# Fitting a nanobody to the helical face of an ArsR family regulator

This site poses a problem of mixed chemistry: leucines and a tryptophan form a hydrophobic patch, with acidic and basic side chains close beside it. A binder has to cover the patch without stranding charges away from water. The target was an ArsR family transcriptional regulator from a Thermoprotei archaeon, possibly one domain of it, and the binder was a 120-residue nanobody. All structures were predicted, and every binding outcome was inferred from them rather than measured.

Target sequence: MSEEYSRLVGNIALREIINSLKSGEKTVNAIVEDLKKVSPSGITPLAVELYLWLLQQKGYVQAKGSGPNATYTITDKWKELESKAAK

Starting nanobody: QVQLQESGGGLVQPGGSLRLSCAASGSTSRIPIMGWYRQAPGKQREQVATISRIGIAEYADSVKGRFTISRDNAKNTVYLQMNSLKPEDTAVYYCNALVLLSLLSFKDSWGQGTQVTVSS

Co-folded model of the target and the binder:
């Protein structure tokens, strides 16, 4: 049972950002477009980047490049956390 | 503990320009967002512009096209370039930093404010 996993996926925006990245590497803007499909209001590029920054600090997401066109991927650390919580 | 120090305010004629600066000091590694807010007499404090560590910015509609926010992460400093100033831009301008306290808990840190006066 992972308390950290539960806190992270309990945040709807974080959960949906992770779900967006499960299909591959994406920019902030691409993630914003995915989130519009499931929640057409309430999420901005700034908010998405804030949550990506949080995930990076924990090692759950990594960035390639810099600036507004940086792309993001889920790390093996996140996949291990998620697998551990599913048991 | 994050301390914010503004500079660059003053008196300017309509159509003029000013550049505000705000340096953050203290525990600065946990500041994902910085920005500028303003408060005119008798009004509520309002967002002017905010910016992430990678340069994604948001602006109030009233300042779009005239103001530009930028951020130097190495100096922990945020800037507001204000062009085409109007009397309605007259306000105290406050620097803001959003500071991460724990996994999903944030606190706003505020500067003391700098007066911008656009005389007409």
């Amino acid at each position: 049972m992972s308390e950290e996993y539960s806190r992270l996926v309990g945040n709807i925006a974080l959960r949906e950002i992770i779900n967006s990245l499960k299909s591959g590497e994406k920019t902030v803007n691409a993630i914003v477009e995915d989130l519009k499909k499931v929640s057409p209001s309430g999420i901005t590029p700034l908010a998405v980047e804030l949550y990506l920054w949080l995930l990076q600090q924990k090692g759950y997401v990594q960035a390639k490049g810099s600036g507004p066109n940086a792309t993001y991927t889920i790390t093996d650390k996140w996949k291990e956390l998620e697998s551990k919580a599913a048991k | 503990q994050v301390q914010l120090q503004e500079s660059g305010g003053g008196l300017v004629q309509p159509g003029g320009s000013l550049r505000l600066s705000c340096a953050a000091s203290g525990s600065t590694s946990r500041i994902p967002i910085m920005g500028w807010y303003r408060q005119a007499p008798g009004k509520q404090r309002e967002q002017v512009a905010t910016i992430s560590r990678i340069g994604i910015a948001e602006y109030a509609d009233s300042v779009k096209g005239r103001f530009t926010i930028s951020r130097d992460n190495a100096k922990n400093t945020v800037y507001l370039q204000m062009n085409s100033l109007k009397p309605e831009d007259t306000a105290v301008y406050y620097c803001n930093a959003l500071v991460l306290l724990s996994l999903l808990s944030f606190k706003d840190s505020w500067g003391q404010g700098t007066q911008v006066t656009v005389s007409s």

Numbering is sequential along each chain and follows no antibody scheme. Every substitution was made in the binder, and each mutant was built from and compared with the reference, the best design up to that point.

At the start, the binder's CDR1 loop lay on target L46, L50 and W53. CDR2 gathered around target E49 and reached T44 and G67, while CDR3 ran from target L50, W53 and L54 out to R7, L8, L14 and K58.

## The loops around target W53

The first mutant, R53Y, ranked far worse than the starting design. Binder R53 had rested against target W53, and with tyrosine there the nanobody could not be placed reliably. Arginine offers a flexible chain and a positive charge suited to an indole ring, which a rigid, neutral tyrosine may have been unable to replace.

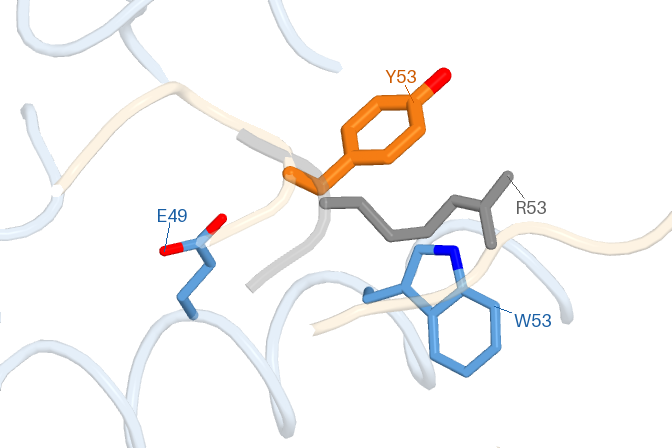
Binder R53Y beside target E49 and W53, with the old side chain in gray, the new one in orange and target residues in blue. The close-ups each come from a single predicted structure, whose polar contacts are dashed; the text follows the consensus of the predictions, so the two can differ.

T50F+L100R also ranked far worse. Binder T50 had only grazed target L46, and binder L100 had lain against target W53. The mutant had no dependable predicted pose. Added bulk at one position or added charge at the other could have been responsible, and this pair did not separate them.

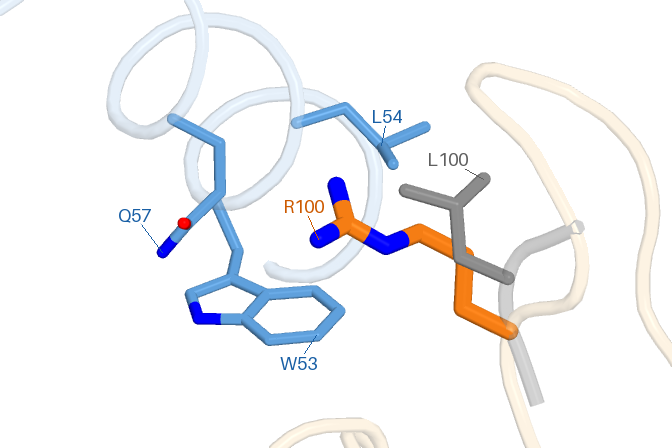
Binder L100R with target W53, L54 and Q57.

With P32W+S52M, the design ranked far worse than the reference. Binder P32 had fitted against target L50 and W53, and binder S52 against target E49, but no convincing complex emerged after the change. Both substitutions enlarged small residues already in contact with the target, so crowding was a plausible cause.

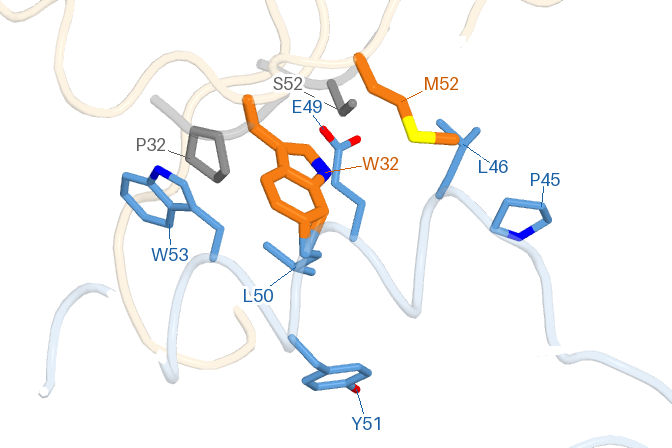
Binder P32W+S52M among target residues including L46, E49, L50 and W53.

## CDR3 and the target's leucines

S105E ranked better and became the reference. Neither the serine nor the glutamate kept a steady contact with the target, so the contacts did not explain the gain. A longer-range electrostatic effect or a change in loop shape was possible.

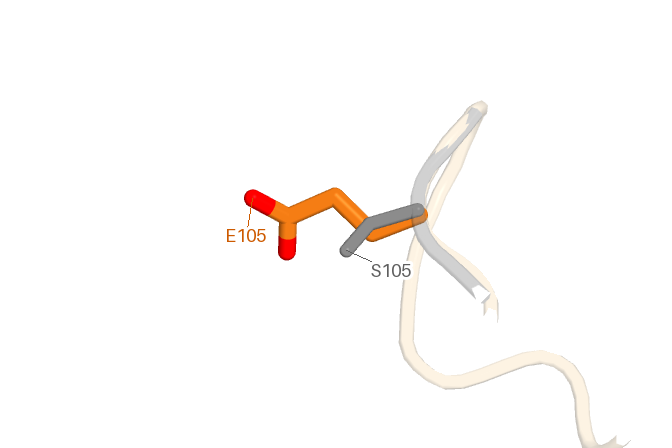
Binder S105E, with no target residue near enough to be drawn.

L98Y left the ranking about the same and was not kept. Binder L98 had leaned on target L50, and the tyrosine did likewise. The position apparently had room for a ring, but the larger side chain found no new partner.

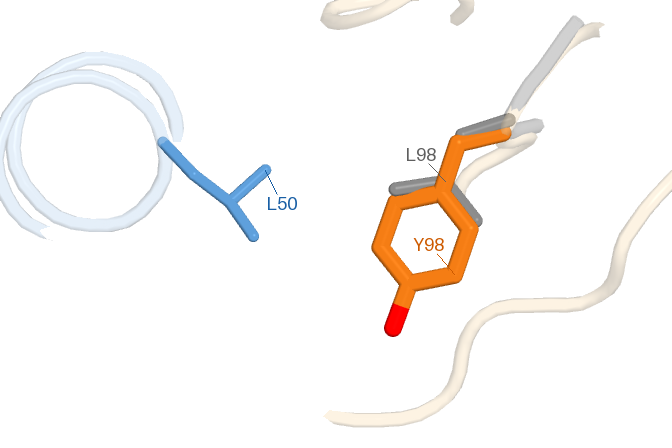
Binder L98Y next to target L50.

The mutant L103W+F106N ranked far worse. In the reference, binder L103 touched target E4, R7, L8 and K58, while binder F106 covered target L50 and L54. The mutant's placement was uncertain. Small, polar asparagine would be a poor cover for leucines, and tryptophan may have been too bulky at position 103, but neither was tested alone.

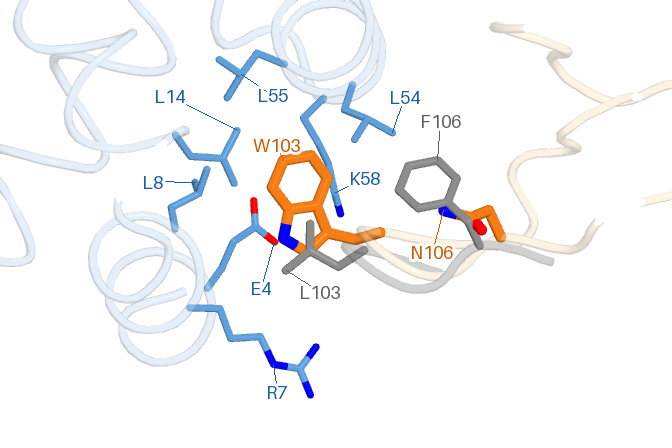
Binder L103W+F106N with target residues including R7, L8, L54 and K58.

On its own, L100R ranked far worse. The packing of binder L100 on target W53 gave way to a complex with no well-defined arrangement. Although arginine can stack on tryptophan, here it probably brought charge into a spot that needed a largely nonpolar surface. This substitution could therefore have been enough to account for the earlier T50F+L100R result.

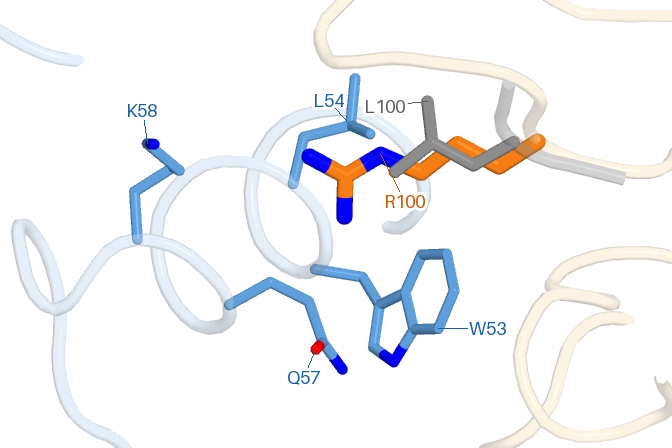
Binder L100R near target W53, L54, Q57 and K58.

## CDR2 at target E49, and the neighbouring loops

R53Y+F106L ranked far worse than the reference. Binder position 53 exchanged its packing on target W53 for a backbone hydrogen bond to E49. Binder L106 only brushed target L50, where phenylalanine had covered L50 and L54.

The surroundings shifted too. Binder R30 met target W53, and binder S52 and the I54 backbone formed hydrogen bonds to target E49. Meanwhile, binder I33 lost its packing on target L50, as did binder S52 and I56 on target E49. The new hydrogen bonds apparently did not repay the lost packing.

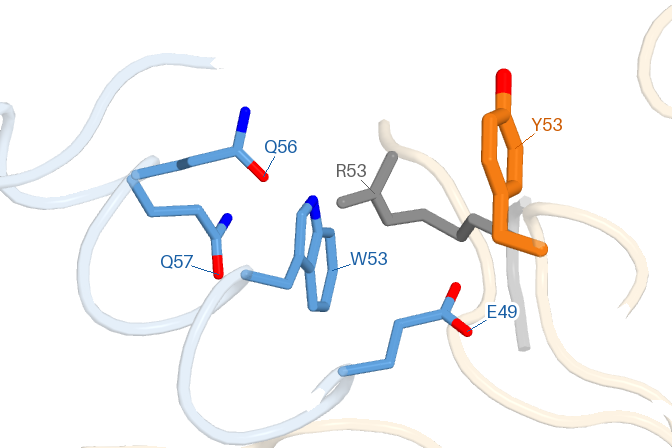
Binder R53Y with target E49, W53, Q56 and Q57.

S52R gave a mutant that ranked far worse. Binder S52 had sat against target E49, and the arginine version settled into no reliable pose. Opposite charges help only when the side chains fit, and this result suggested that position 52 had little spare room.

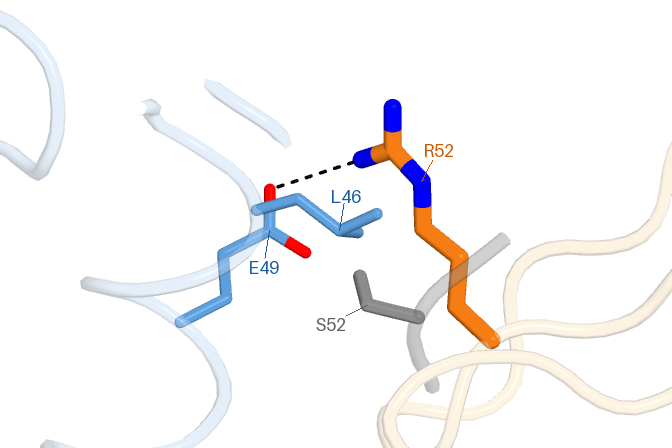
Binder S52R beside target L46 and E49.

S52D+L103F likewise ranked far worse, and its predicted interface was too uncertain to read. Aspartate in place of binder S52 would have put a negative charge beside target E49. Phenylalanine in place of binder L103 would have brought a ring among target E4, R7, L8 and K58, a mostly charged group. Either could have been costly.

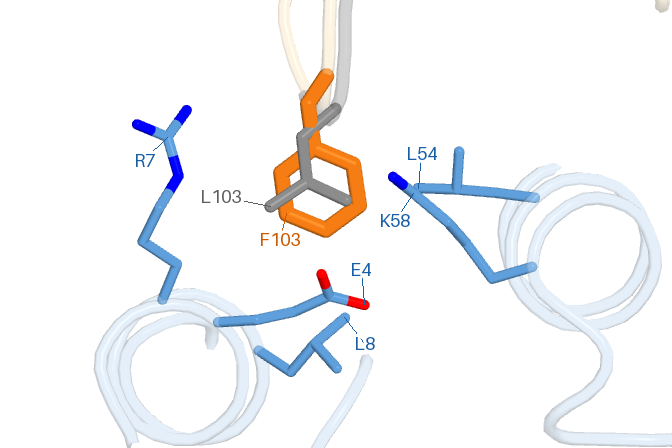
Binder L103F with target E4, R7, L8, L54 and K58.

The pair P32S+E58K ranked far worse as well. Binder P32 had contacted target L50 and W53, while binder E58 had hydrogen-bonded to target T44 and lain against L46. No trustworthy pose remained. Serine gave up proline's rigid, nonpolar ring, and lysine replaced a hydrogen-bond acceptor with a donor, so both were plausible causes.

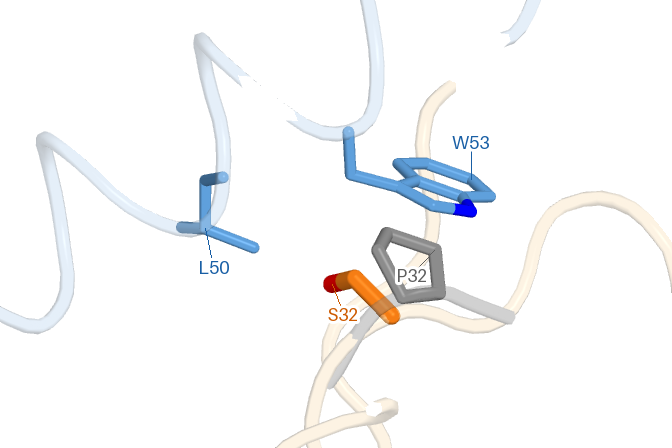
Binder P32S against target L50 and W53.

## Across the interface, from target G67 to R7

I54A+L100Y ranked better, and both substitutions joined S105E in the reference. Binder A54 kept the isoleucine's contacts with target E49 and G67. Binder Y100 still lay on target W53 but also reached L54, and binder L104 gained contact with target R7. Broader coverage by the aromatic ring was a reasonable explanation, although the smaller residue at binder position 54 may also have helped.

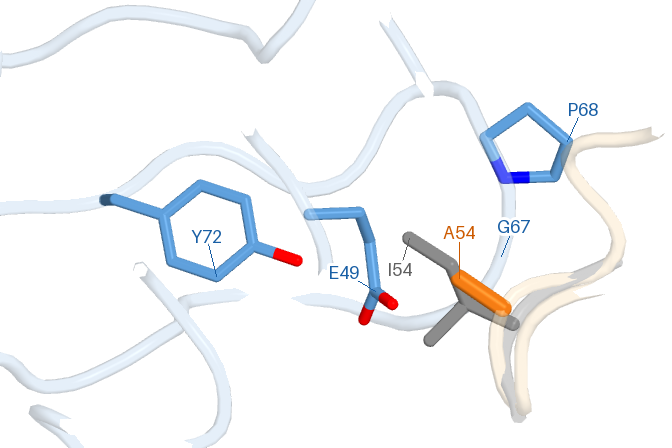
Binder I54A with target E49, G67, P68 and Y72.

Against this new reference, R53T+A54Y ranked far worse. Binder R53 had by then only skimmed target E49 and W53, and threonine retained just a faint contact with W53. Binder Y54 stayed on target E49 and hydrogen-bonded to Q56, but no longer contacted G67. The loss of arginine, the bulk of tyrosine or both may have outweighed the new bond.

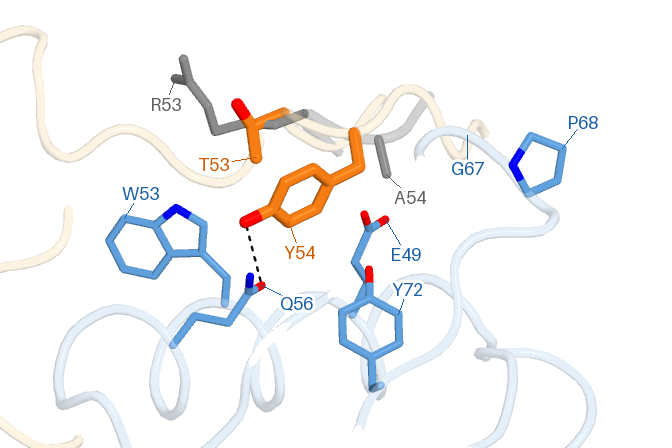
Binder R53T+A54Y among target residues including E49, W53, Q56 and G67.

The triple mutant S52G+Y100W+L103D ranked better and was carried forward whole. Binder G52 made only glancing contact with target L46 and E49, where serine had packed on E49, but the backbones of binder R53 and A54 now hydrogen-bonded to that glutamate. Removing a side chain may have let the loop settle around it.

In CDR3, binder W100 kept the contacts with target W53 and L54 and extended to Q57. Binder D103 gave up leucine's packing on target E4, L8 and K58 and its backbone hydrogen bond to R7. It still lay against target R7 and formed salt bridges with R7 and K58, while binder L104 lost its contact with R7. Each substitution had a plausible benefit, but none could be credited separately.

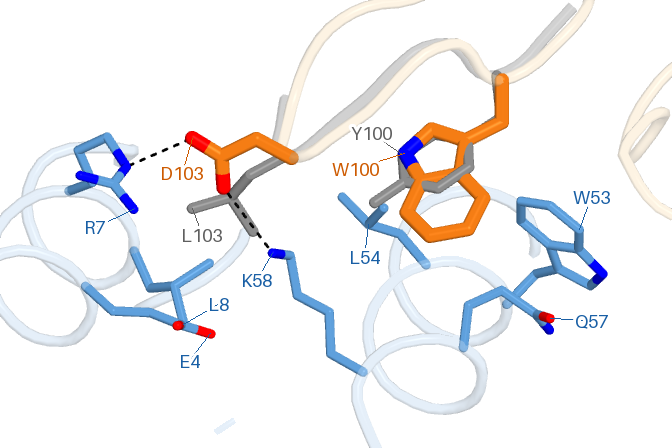
Binder Y100W+L103D with target residues including R7, W53, L54, Q57 and K58.

## CDR2 between target V28 and W53

I56Q ranked worse than the reference. Binder I56 had nestled among target V28, P45, L46, E49 and P68. Glutamine added a backbone hydrogen bond to target E49 but lost V28 and P68, and binder A54 came away from target G67. This mostly nonpolar corner seemed to prefer a branched hydrocarbon to an amide.

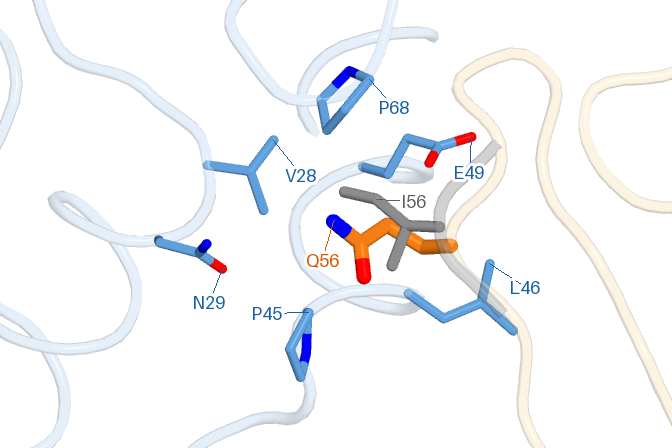
Binder I56Q with target residues including V28, P45, L46, E49 and P68.

With G52T+R53E, the design ranked far worse. Binder T52 pressed on target E49, which glycine had hardly touched. Binder E53 lay against target W53 and hydrogen-bonded to it, but the backbone bonds from binder positions 53 and 54 to target E49 were gone. Binder A54 also traded its packing on target E49 and G67 for a backbone-to-backbone bond with G67, while binder R30 reached target W53 and binder I56 reached G67. Threonine may have displaced the loop, and the new glutamate may have been repelled by target E49.

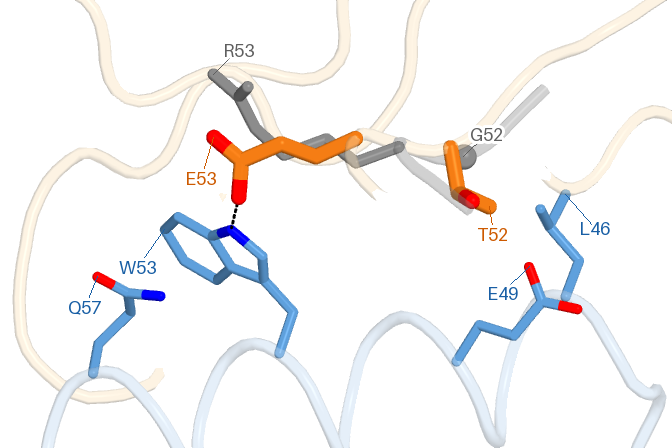
Binder G52T+R53E beside target L46, E49, W53 and Q57.

## The whole interface

The best design carried S52G+I54A+L100W+L103D+S105E relative to the start. It ranked far better than the starting nanobody, and its interface was predicted with confidence.

Final nanobody: QVQLQESGGGLVQPGGSLRLSCAASGSTSRIPIMGWYRQAPGKQREQVATIGRAGIAEYADSVKGRFTISRDNAKNTVYLQMNSLKPEDTAVYYCNALVWLSDLEFKDSWGQGTQVTVSS

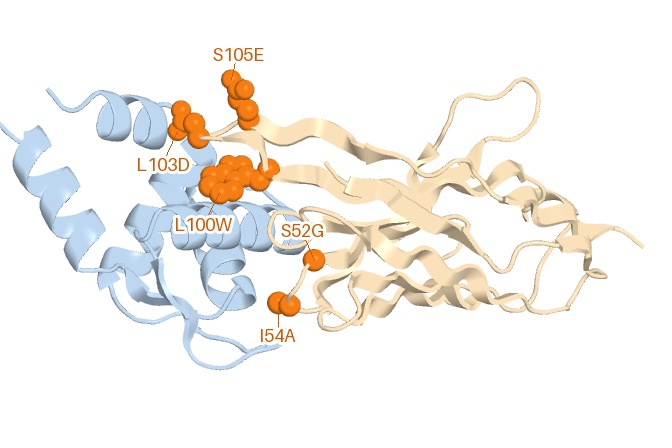
The whole final complex, with the target in pale blue, the binder in pale orange and side chains that differ from the start as orange spheres.

Over the target's hydrophobic patch, the predictions favored a nonpolar cover. Binder P32, I33, L98 and F106 surrounded target L50, with tyrosine tolerated at position 98. Binder L104 lay on target L14 and L54, and binder I56 filled the corner by target V28 and P68. An aromatic residue at binder position 100 spanned target W53 and L54, although its gains always came alongside other substitutions.

At the polar edges, the favored design had small residues at binder positions 52 and 54, with the CDR2 backbone hydrogen-bonded to target E49. It kept binder R53 on target W53 and binder E58 on target T44, and it set an acidic residue at binder position 103 against target R7 and K58. Glutamate at binder position 105 helped without a steady contact.

The predictions most clearly disfavored arginine at binder positions 52 and 100, tyrosine at 53 and glutamine at 56, each tested alone. Combined mutants also cautioned against other enlargements at binder position 52, rings at 54 or 103, and replacing P32, E58 or F106. Overall, they favored a compact CDR2 at target E49, a broad ring on W53 and a negative charge toward R7 and K58.